Scientist: The target is the Halobacterial output domain-containing protein from Halobacteriales: MDDQWPDEGEPDDELPGETGSVEELLRSGDVLELEPDGTDLRLTERFEQAWHERIEQMRGGDRATRWLAASRGIDPDEMTVSDDEAFVLTHDGEQIGRWHSRAAFLATLVAEPVLNEWLSMDRLAELPDRQRSELPARLSMFLERCPICDTALTFTEDIAEDGTLSVSLDCHDCGATVASGFVEES

The starting nanobody, numbered sequentially along its chain, is: QVQLVESGGGLVQAGGSLRLSCAASGFKFESGTFHWYRQAPGKEREWVAAIIVSSGSTHYADSVKGRFTISRDNAKNTVYLQMNSLKPEDTAVYYCNVEILTGLLSGYTYWGQGTQVTVSS

Co-folded model of the target and the binder:
């Protein structure tokens, strides 16, 4: 009887269960949970602790950059690090990675092995390649403490000139952007 | 169940004013980012203004800056669009829209039914 609404969004692309598969994987795997008021997600305490402990193990000195270099067969002494407007790793004049900050680099670098251990490779392989590769950065939006200085993080929303909603997670103490992006429709 | 109900549209002479309302229900109002869009016959939908309810931050398209004001009343779960100095080219169906974040750099978007604004010369 209620056929008089304007057409909402673009619902014909995917089934509802398929668009929610990443969230369901993370909730059923004890990575995310609903807050008591029912609409917001957060990291489970156990997963947050596991992730933070791995970040602490990796954040000293150049340990994380050396680990990444080794994993790619690169001599870490041949890498160049730039930490200006962004954290950029370069080898042989070519960019091998770019992150918002060193904090974002640590969080995303560490997230993948922690997720693999927590959920198993088989469950993660069920995700489309793009969703799986973007997951560490997207999950970083839920961090409560700065990967570098353990200071509480600030969540900020903003509107771009075209009306697009963007979000950012920043540390007031060190000024790092830990995670940031434009909001996509689920 | 998320619902957005627009009201306040009508016929007005050029130079006049209208105030649109968007009454929201079915979600935590403070979690929403509200937009107004408009669509004239035969044209693409155009973004007009936005308000982030939690911070009160407001944003406007260039075509309406200085003439339109978006605001909120948290006690009434309602967003307003005050439209002043109306021009015939402001004639359109005005839609309220809300984005509710899921936290994975994604969100659900819900639309109201729209309210007609007609500005006569």
């Amino acid at each position: 009887m209620d056929d008089q609404w304007p057409d909402e969004g673009e619902p014909d692309d995917e089934l509802p269960g398929e668009t929610g598969s990443v969230e369901e994987l993370l909730r059923s795997g004890d990575v995310l949970e609903l807050e008591p008021d029912g609409t917001d997600l957060r990291l489970t305490e156990r997963f947050e602790q596991a992730w933070h402990e791995r970040i602490e193990q990796m954040r000293g000195g150049d340990r994380a950059t050396r680990w990444l270099a080794a994993s790619r067969g690169i001599d870490p002494d041949e890498m160049t690090v730039s930490d200006d407007e962004a954290f950029v790793l370069t080898h042989d004049g070519e960019q091998i990675g770019r992150w918002h900050s060193r904090a974002a680099f640590l969080a995303t670098l560490v997230a993948e092995p922690v997720l693999n251990e927590w959920l198993s490779m088989d469950r993660l392989a069920e995700l489309p390649d793009r969703q799986r590769s973007e997951l560490p950065a997207r999950l970083s939006m839920f961090l409560e403490r700065c990967p570098i200085c353990d200071t509480a993080l600030t969540f900020t929303e903003d509107i771009a000139e075209d009306g697009t909603l963007s979000v950012s997670l920043d540390c007031h103490d060190c000024g790092a952007t830990v995670a940031s992006g434009f909001v996509e429709e689920s | 169940q998320v619902q957005l109900v627009e009201s306040g549209g009508g016929l007005v002479q050029a130079g006049g004013s209208l105030r649109l309302s968007c009454a929201a229900s079915g979600f935590k109002f403070e979690s929403g980012t509200f937009h107004w869009y408009r669509q004239a016959p035969g044209k693409e939908r155009e973004w007009v203004a936005a308000i982030i309810v939690s911070s009160g931050s407001t944003h406007y398209a260039d075509s309406v800056k200085g003439r339109f004001t978006i605001s909120r009343d948290n006690a009434k779960n309602t967003v307003y669009l005050q439209m002043n100095s109306l021009k015939p080219e402001d004639t359109a169906v005005y839609y309220c829209n809300v984005e509710i974040l899921t936290g994975l750099l994604s969100g659900y978007t819900y639309w109201g039914q729209g309210t007609q604004v007609t500005v006569s010369s």

Colleague: All structures and outcomes here come from a prediction model, so real binding may differ.

Scientist: What does L104F+S106K do in CDR3?

Colleague: It scores below the starting design, which stays the parent. Phe104 still rests against the target's helices at Glu23, Leu26 and Phe142, but loses Leu104's backbone hydrogen bond to Arg138. Lys106 gives up serine's hydrogen bond to target Ser186. Either loss could matter.

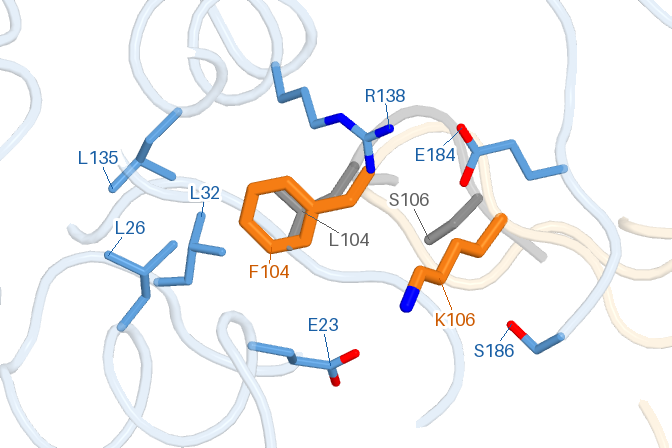
L104F+S106K near target Leu26, Arg138 and Ser186, with old side chains gray, new ones orange and target residues blue. In every panel, a dashed line is a polar contact in that particular model; only those that persist from model to model count as bonds in the text.

Scientist: And I52N+E99F?

Colleague: Computed binding goes down sharply, and the model cannot place the nanobody reliably. In the parent, CDR2's Ile52 lies on the target strand from Glu157 to Ile159, and CDR3's Glu99 touches target Leu165. Polar asparagine may suit that strand poorly, or phenylalanine may crowd its neighbors.

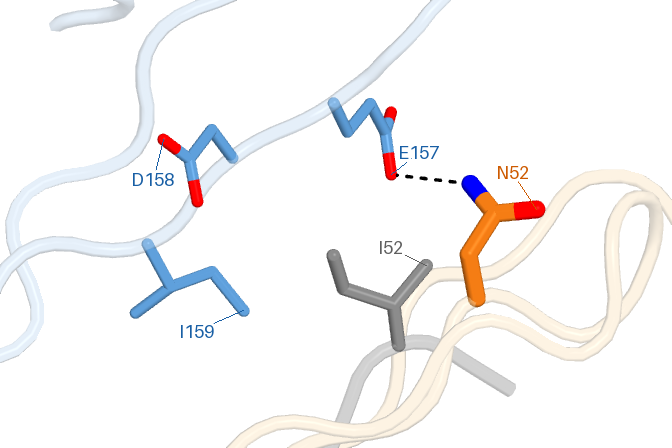
I52N beside target Glu157, Asp158 and Ile159.

Scientist: What about K28T+L105G+S106T?

Colleague: It scores far below the parent, with no dependable pose. The mutations remove CDR1's salt bridge from Lys28 to target Asp37, strip the Leu105 side chain from target Arg138 and Met141, and alter the serine bonded to target Ser186. This round cannot separate their effects.

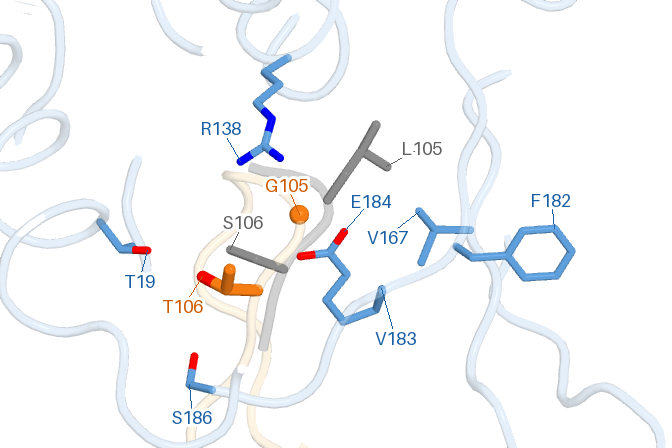
L105G+S106T near target Thr19, Arg138 and Glu184.

Scientist: How does G107Q fare alone?

Colleague: It is predicted to be very harmful, leaving the binding position uncertain. Gly107 makes backbone-to-backbone hydrogen bonds with Glu184 and Ser186 in the target's tail. Such close pairing probably leaves too little room for glutamine.

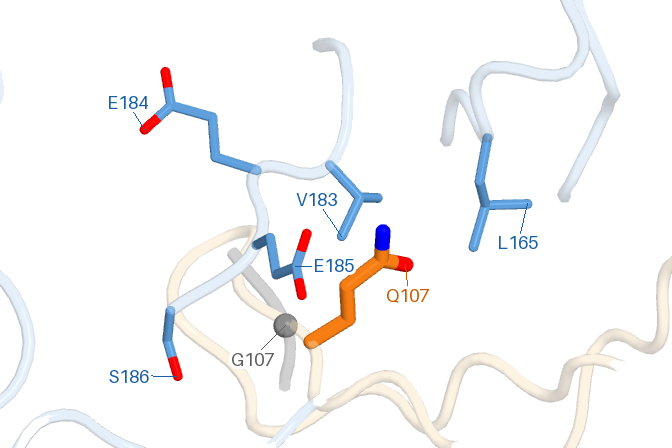
G107Q beside target Glu184, Glu185 and Ser186.

Scientist: What happens with L105G+G107A?

Colleague: Computed binding goes up, and this becomes the parent. Ala107 keeps the backbone pairing, so a methyl group apparently fits. Gly105 loses leucine's packing but still bonds to target Glu184 and adds a backbone hydrogen bond to Arg138. Binder Leu101 gains contact with target Val167, while binder Ser106 loses its hydrogen bond. Neither mutation can take sole credit.

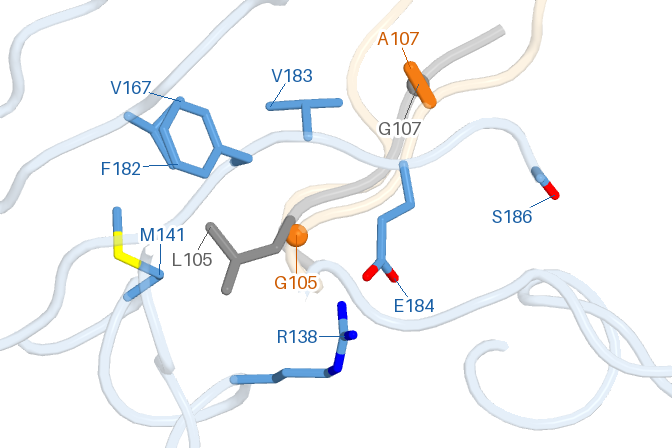
L105G+G107A near target Arg138, Met141, Glu184 and Ser186.

Scientist: And S106G on that parent?

Colleague: It is predicted to destabilize the complex. Ser106 only grazes the target, and glycine loses even the light touch on target Thr19. That small change explains little, though a second consecutive glycine may make the loop too flexible.

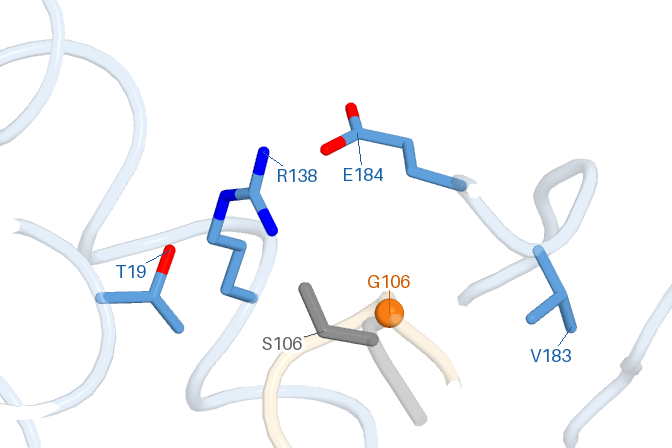
S106G near target Thr19, Arg138 and Glu184.

Scientist: What comes of S54L+H59L+E99D?

Colleague: The design scores far below the parent and has no trustworthy pose. In CDR2, Ser54 sits lightly against target Glu157 and His59 covers Ile159. Leucines remove their polar groups, while the shorter Asp99 may not reach target Leu165. Any of these could be responsible.

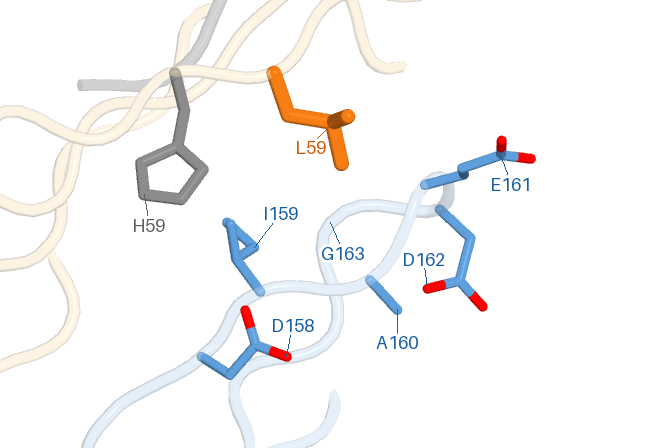
H59L beside target Asp158, Ile159 and Ala160.

Scientist: How about G103D+T109N in CDR3?

Colleague: The pair is predicted to be strongly destabilizing, with no clear docking position. Gly103 skims target Met141 and Phe142, where aspartate would bring charge to a greasy surface. Replacing Thr109 could also disturb its contact with target Glu185.

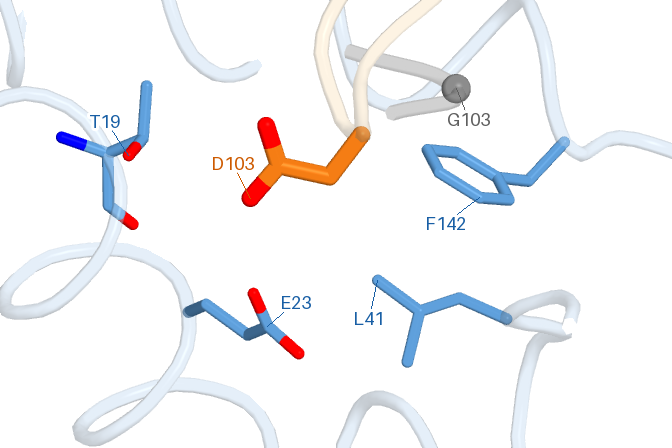
G103D near target Glu23, Leu41 and Phe142.

Scientist: And I52V+E99D+Y108E?

Colleague: Computed binding drops steeply, and the pose is again unresolved. The mutations shorten the side chains touching target Ile159 and Leu165, and replace CDR3's Tyr108, which leans on target Ser186. Thinner packing is a plausible cause, but no mutation is isolated.

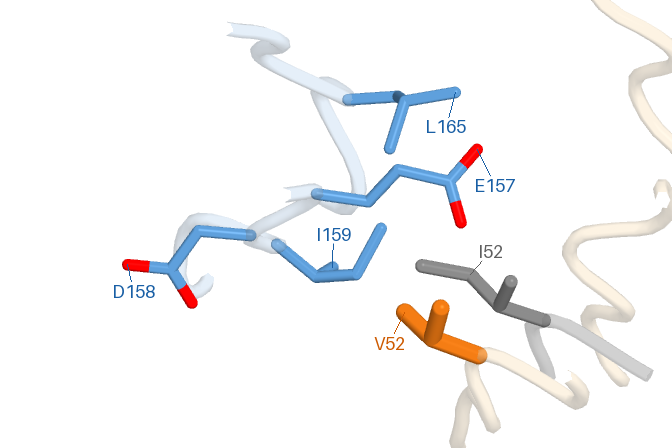
I52V near target Glu157, Ile159 and Leu165.

Scientist: What does H35L+L104F give?

Colleague: It scores far below the parent, without a credible pose. CDR1's His35 only brushes target Ile159 and Gly163, though it may support the nanobody's own loops. Leu104 nestles against target Leu26 and Phe142. Phenylalanine there has now appeared in two losing combinations, hinting at a poor fit.

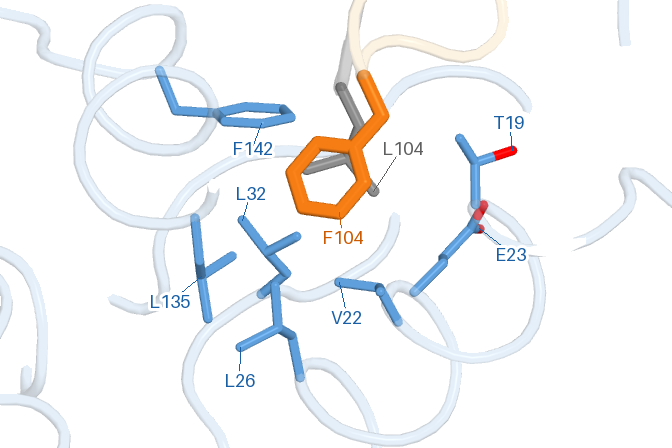
L104F among target Val22, Leu26, Leu135 and Phe142.

Scientist: What about S106T by itself?

Colleague: It is predicted to be helpful, and is carried forward. Where serine made only glancing contact, threonine packs against target Thr19, Glu184 and Ser186. Its extra methyl probably fills a small gap, and its branching may steady the loop. With L105G also in an improved design, suspicion for round three shifts toward K28T, although the backgrounds differ.

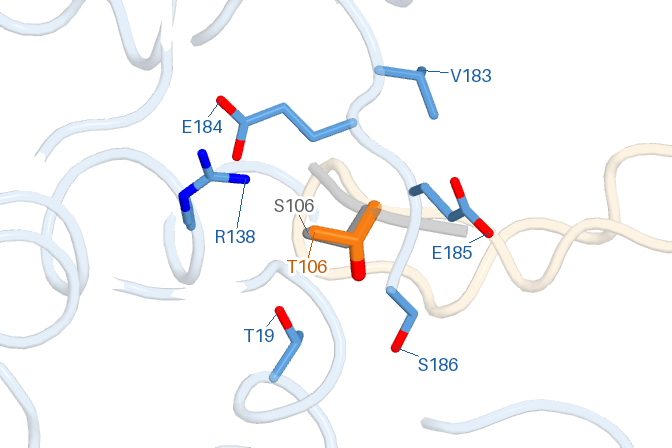
S106T near target Thr19, Glu184 and Ser186.

Scientist: And T33V+T102R+Y108D?

Colleague: Together they are predicted to stabilize the complex, giving a new parent. CDR1's Val33 keeps threonine's contact with target Leu165, now with a fully nonpolar side chain. In CDR3, Arg102 turns a marginal contact into a salt bridge with target Glu23, and Asp108 hydrogen-bonds to Ser186 where tyrosine only packed. Binder Leu104 also gains target Leu139, while binder Leu101 leaves Leu165. The credit cannot be divided.

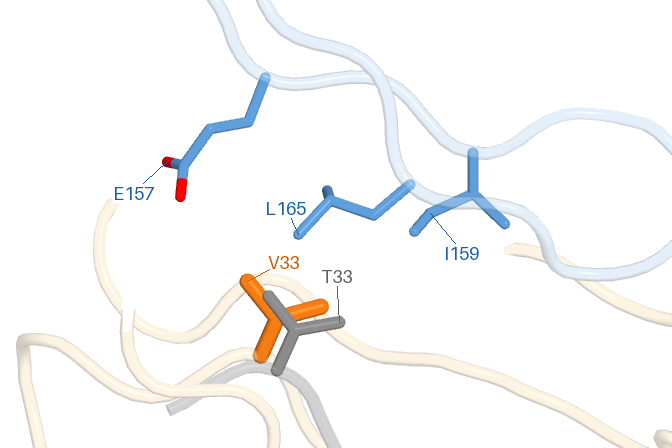
T33V near target Glu157, Ile159 and Leu165.

Scientist: How does S31Y+E99I do?

Colleague: Computed binding goes down a long way. CDR1's Ser31 has no lasting contact, and tyrosine only skims target Asp37, Thr39 and Asp40. Ile99 touches target Leu165 just as glutamate does, while binder Ser54 loses its hydrogen bond to Glu157. These shifts hardly explain so large a drop.

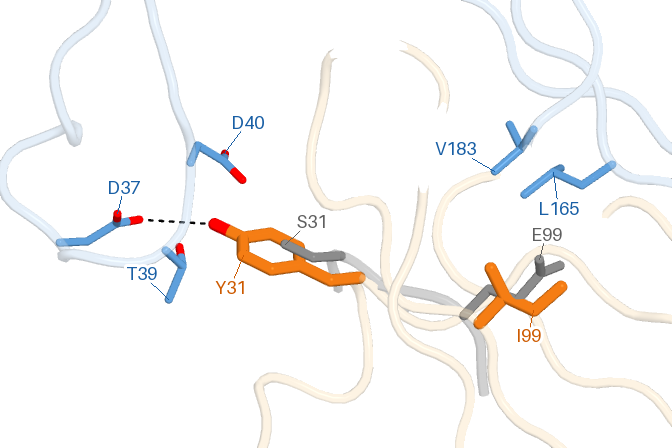
S31Y+E99I near target Asp37, Asp40 and Leu165.

Scientist: What about I52P+D108L?

Colleague: That is predicted to be very harmful. Pro52 loses contact with target Asp158, and Leu108 cannot make aspartate's hydrogen bond to Ser186. The binder's Lys28 salt bridge and some CDR3 packing also vanish, and binder Asp62 approaches the like-charged target Glu161. Such scattered changes suggest the whole nanobody shifts.

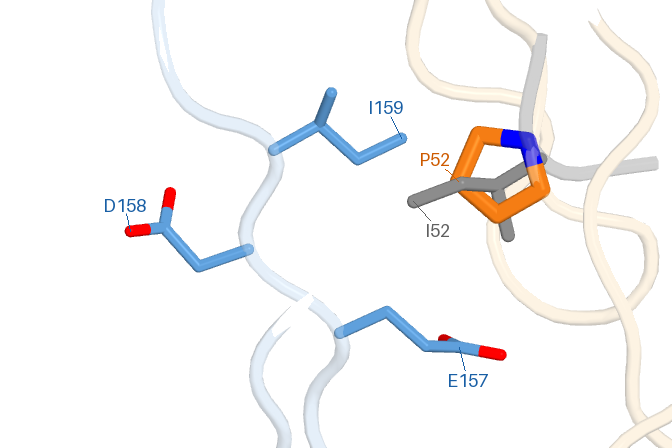
I52P beside target Glu157, Asp158 and Ile159.

Scientist: And G105L, restoring the leucine?

Colleague: It is predicted to be harmless, scoring about level with the parent, which keeps glycine. Leucine regains its packing on target Arg138, Met141 and Gly181, and both residues make the backbone bond to Glu184. That bond seems to matter more than the side chain, which hints that Ala107 drove the gain in round five.

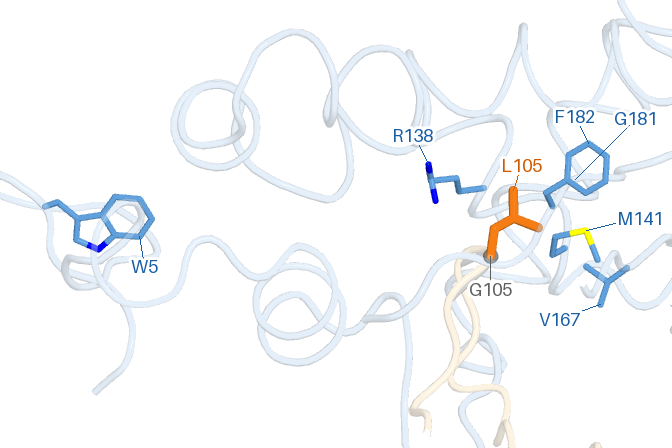
G105L near target Arg138, Met141 and Gly181.

Scientist: What does S54Y+L101F+G105V do?

Colleague: It scores far below the parent. Tyr54 loses serine's hydrogen bond to target Glu157 and finds no steady partner. Phe101 retains target Phe155, Val167 and Val183 but also loses Glu157. Val105 adds packing and keeps its backbone bond, so the losses at Glu157 are the more visible suspects.

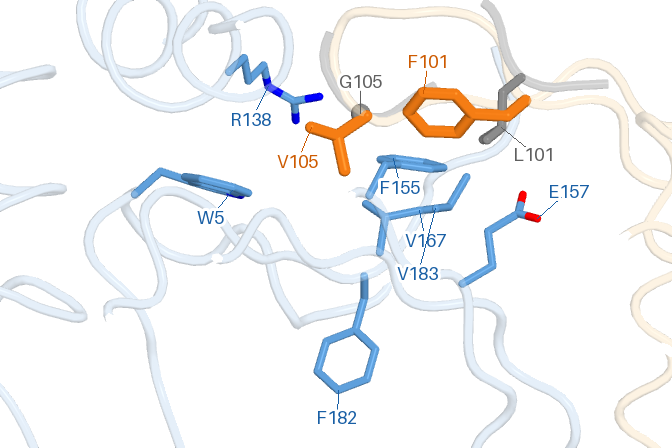
L101F+G105V near target Phe155, Glu157, Val167 and Val183.

Scientist: Which design is best overall?

Colleague: The one from round twelve, carrying T33V+T102R+L105G+S106T+G107A+Y108D. It scores far above the start, with a confidently predicted interface: QVQLVESGGGLVQAGGSLRLSCAASGFKFESGVFHWYRQAPGKEREWVAAIIVSSGSTHYADSVKGRFTISRDNAKNTVYLQMNSLKPEDTAVYYCNVEILRGLGTADTYWGQGTQVTVSS

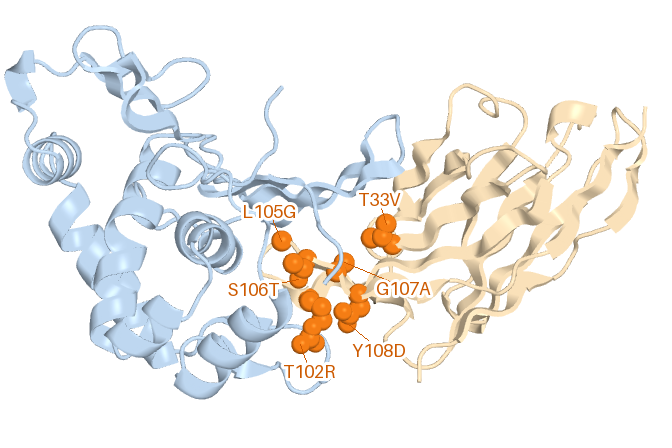
The final complex, with the target pale blue, the binder pale orange and side chains that differ from the start as orange spheres.

Scientist: So what does this target want from a binder?

Colleague: The predictions favor a CDR3 that pairs its backbone with the target's tail at Glu184 and Ser186. On the binder, that goes with a small residue such as alanine at 107 and threonine at 106, while 105 accepts glycine or leucine. Leu104 fits against the target's helices, and Leu101 against Phe155 and Val167. The binder's Ile52, His59 and framework Trp47 cover target Ile159, while Val33 and Glu99 meet Leu165.

The favored polar pairs, binder first, are Lys28 with Asp37, Arg102 with Glu23, Ser54 with Glu157 and Asp108 with Ser186, though none is tested alone.

The clearest things to avoid in the binder are glutamine at 107 and glycine at 106. Phenylalanine at 101 or 104 and replacements of Ile52 or Glu99 also fare poorly, but only appear in combinations, so those warnings are less certain.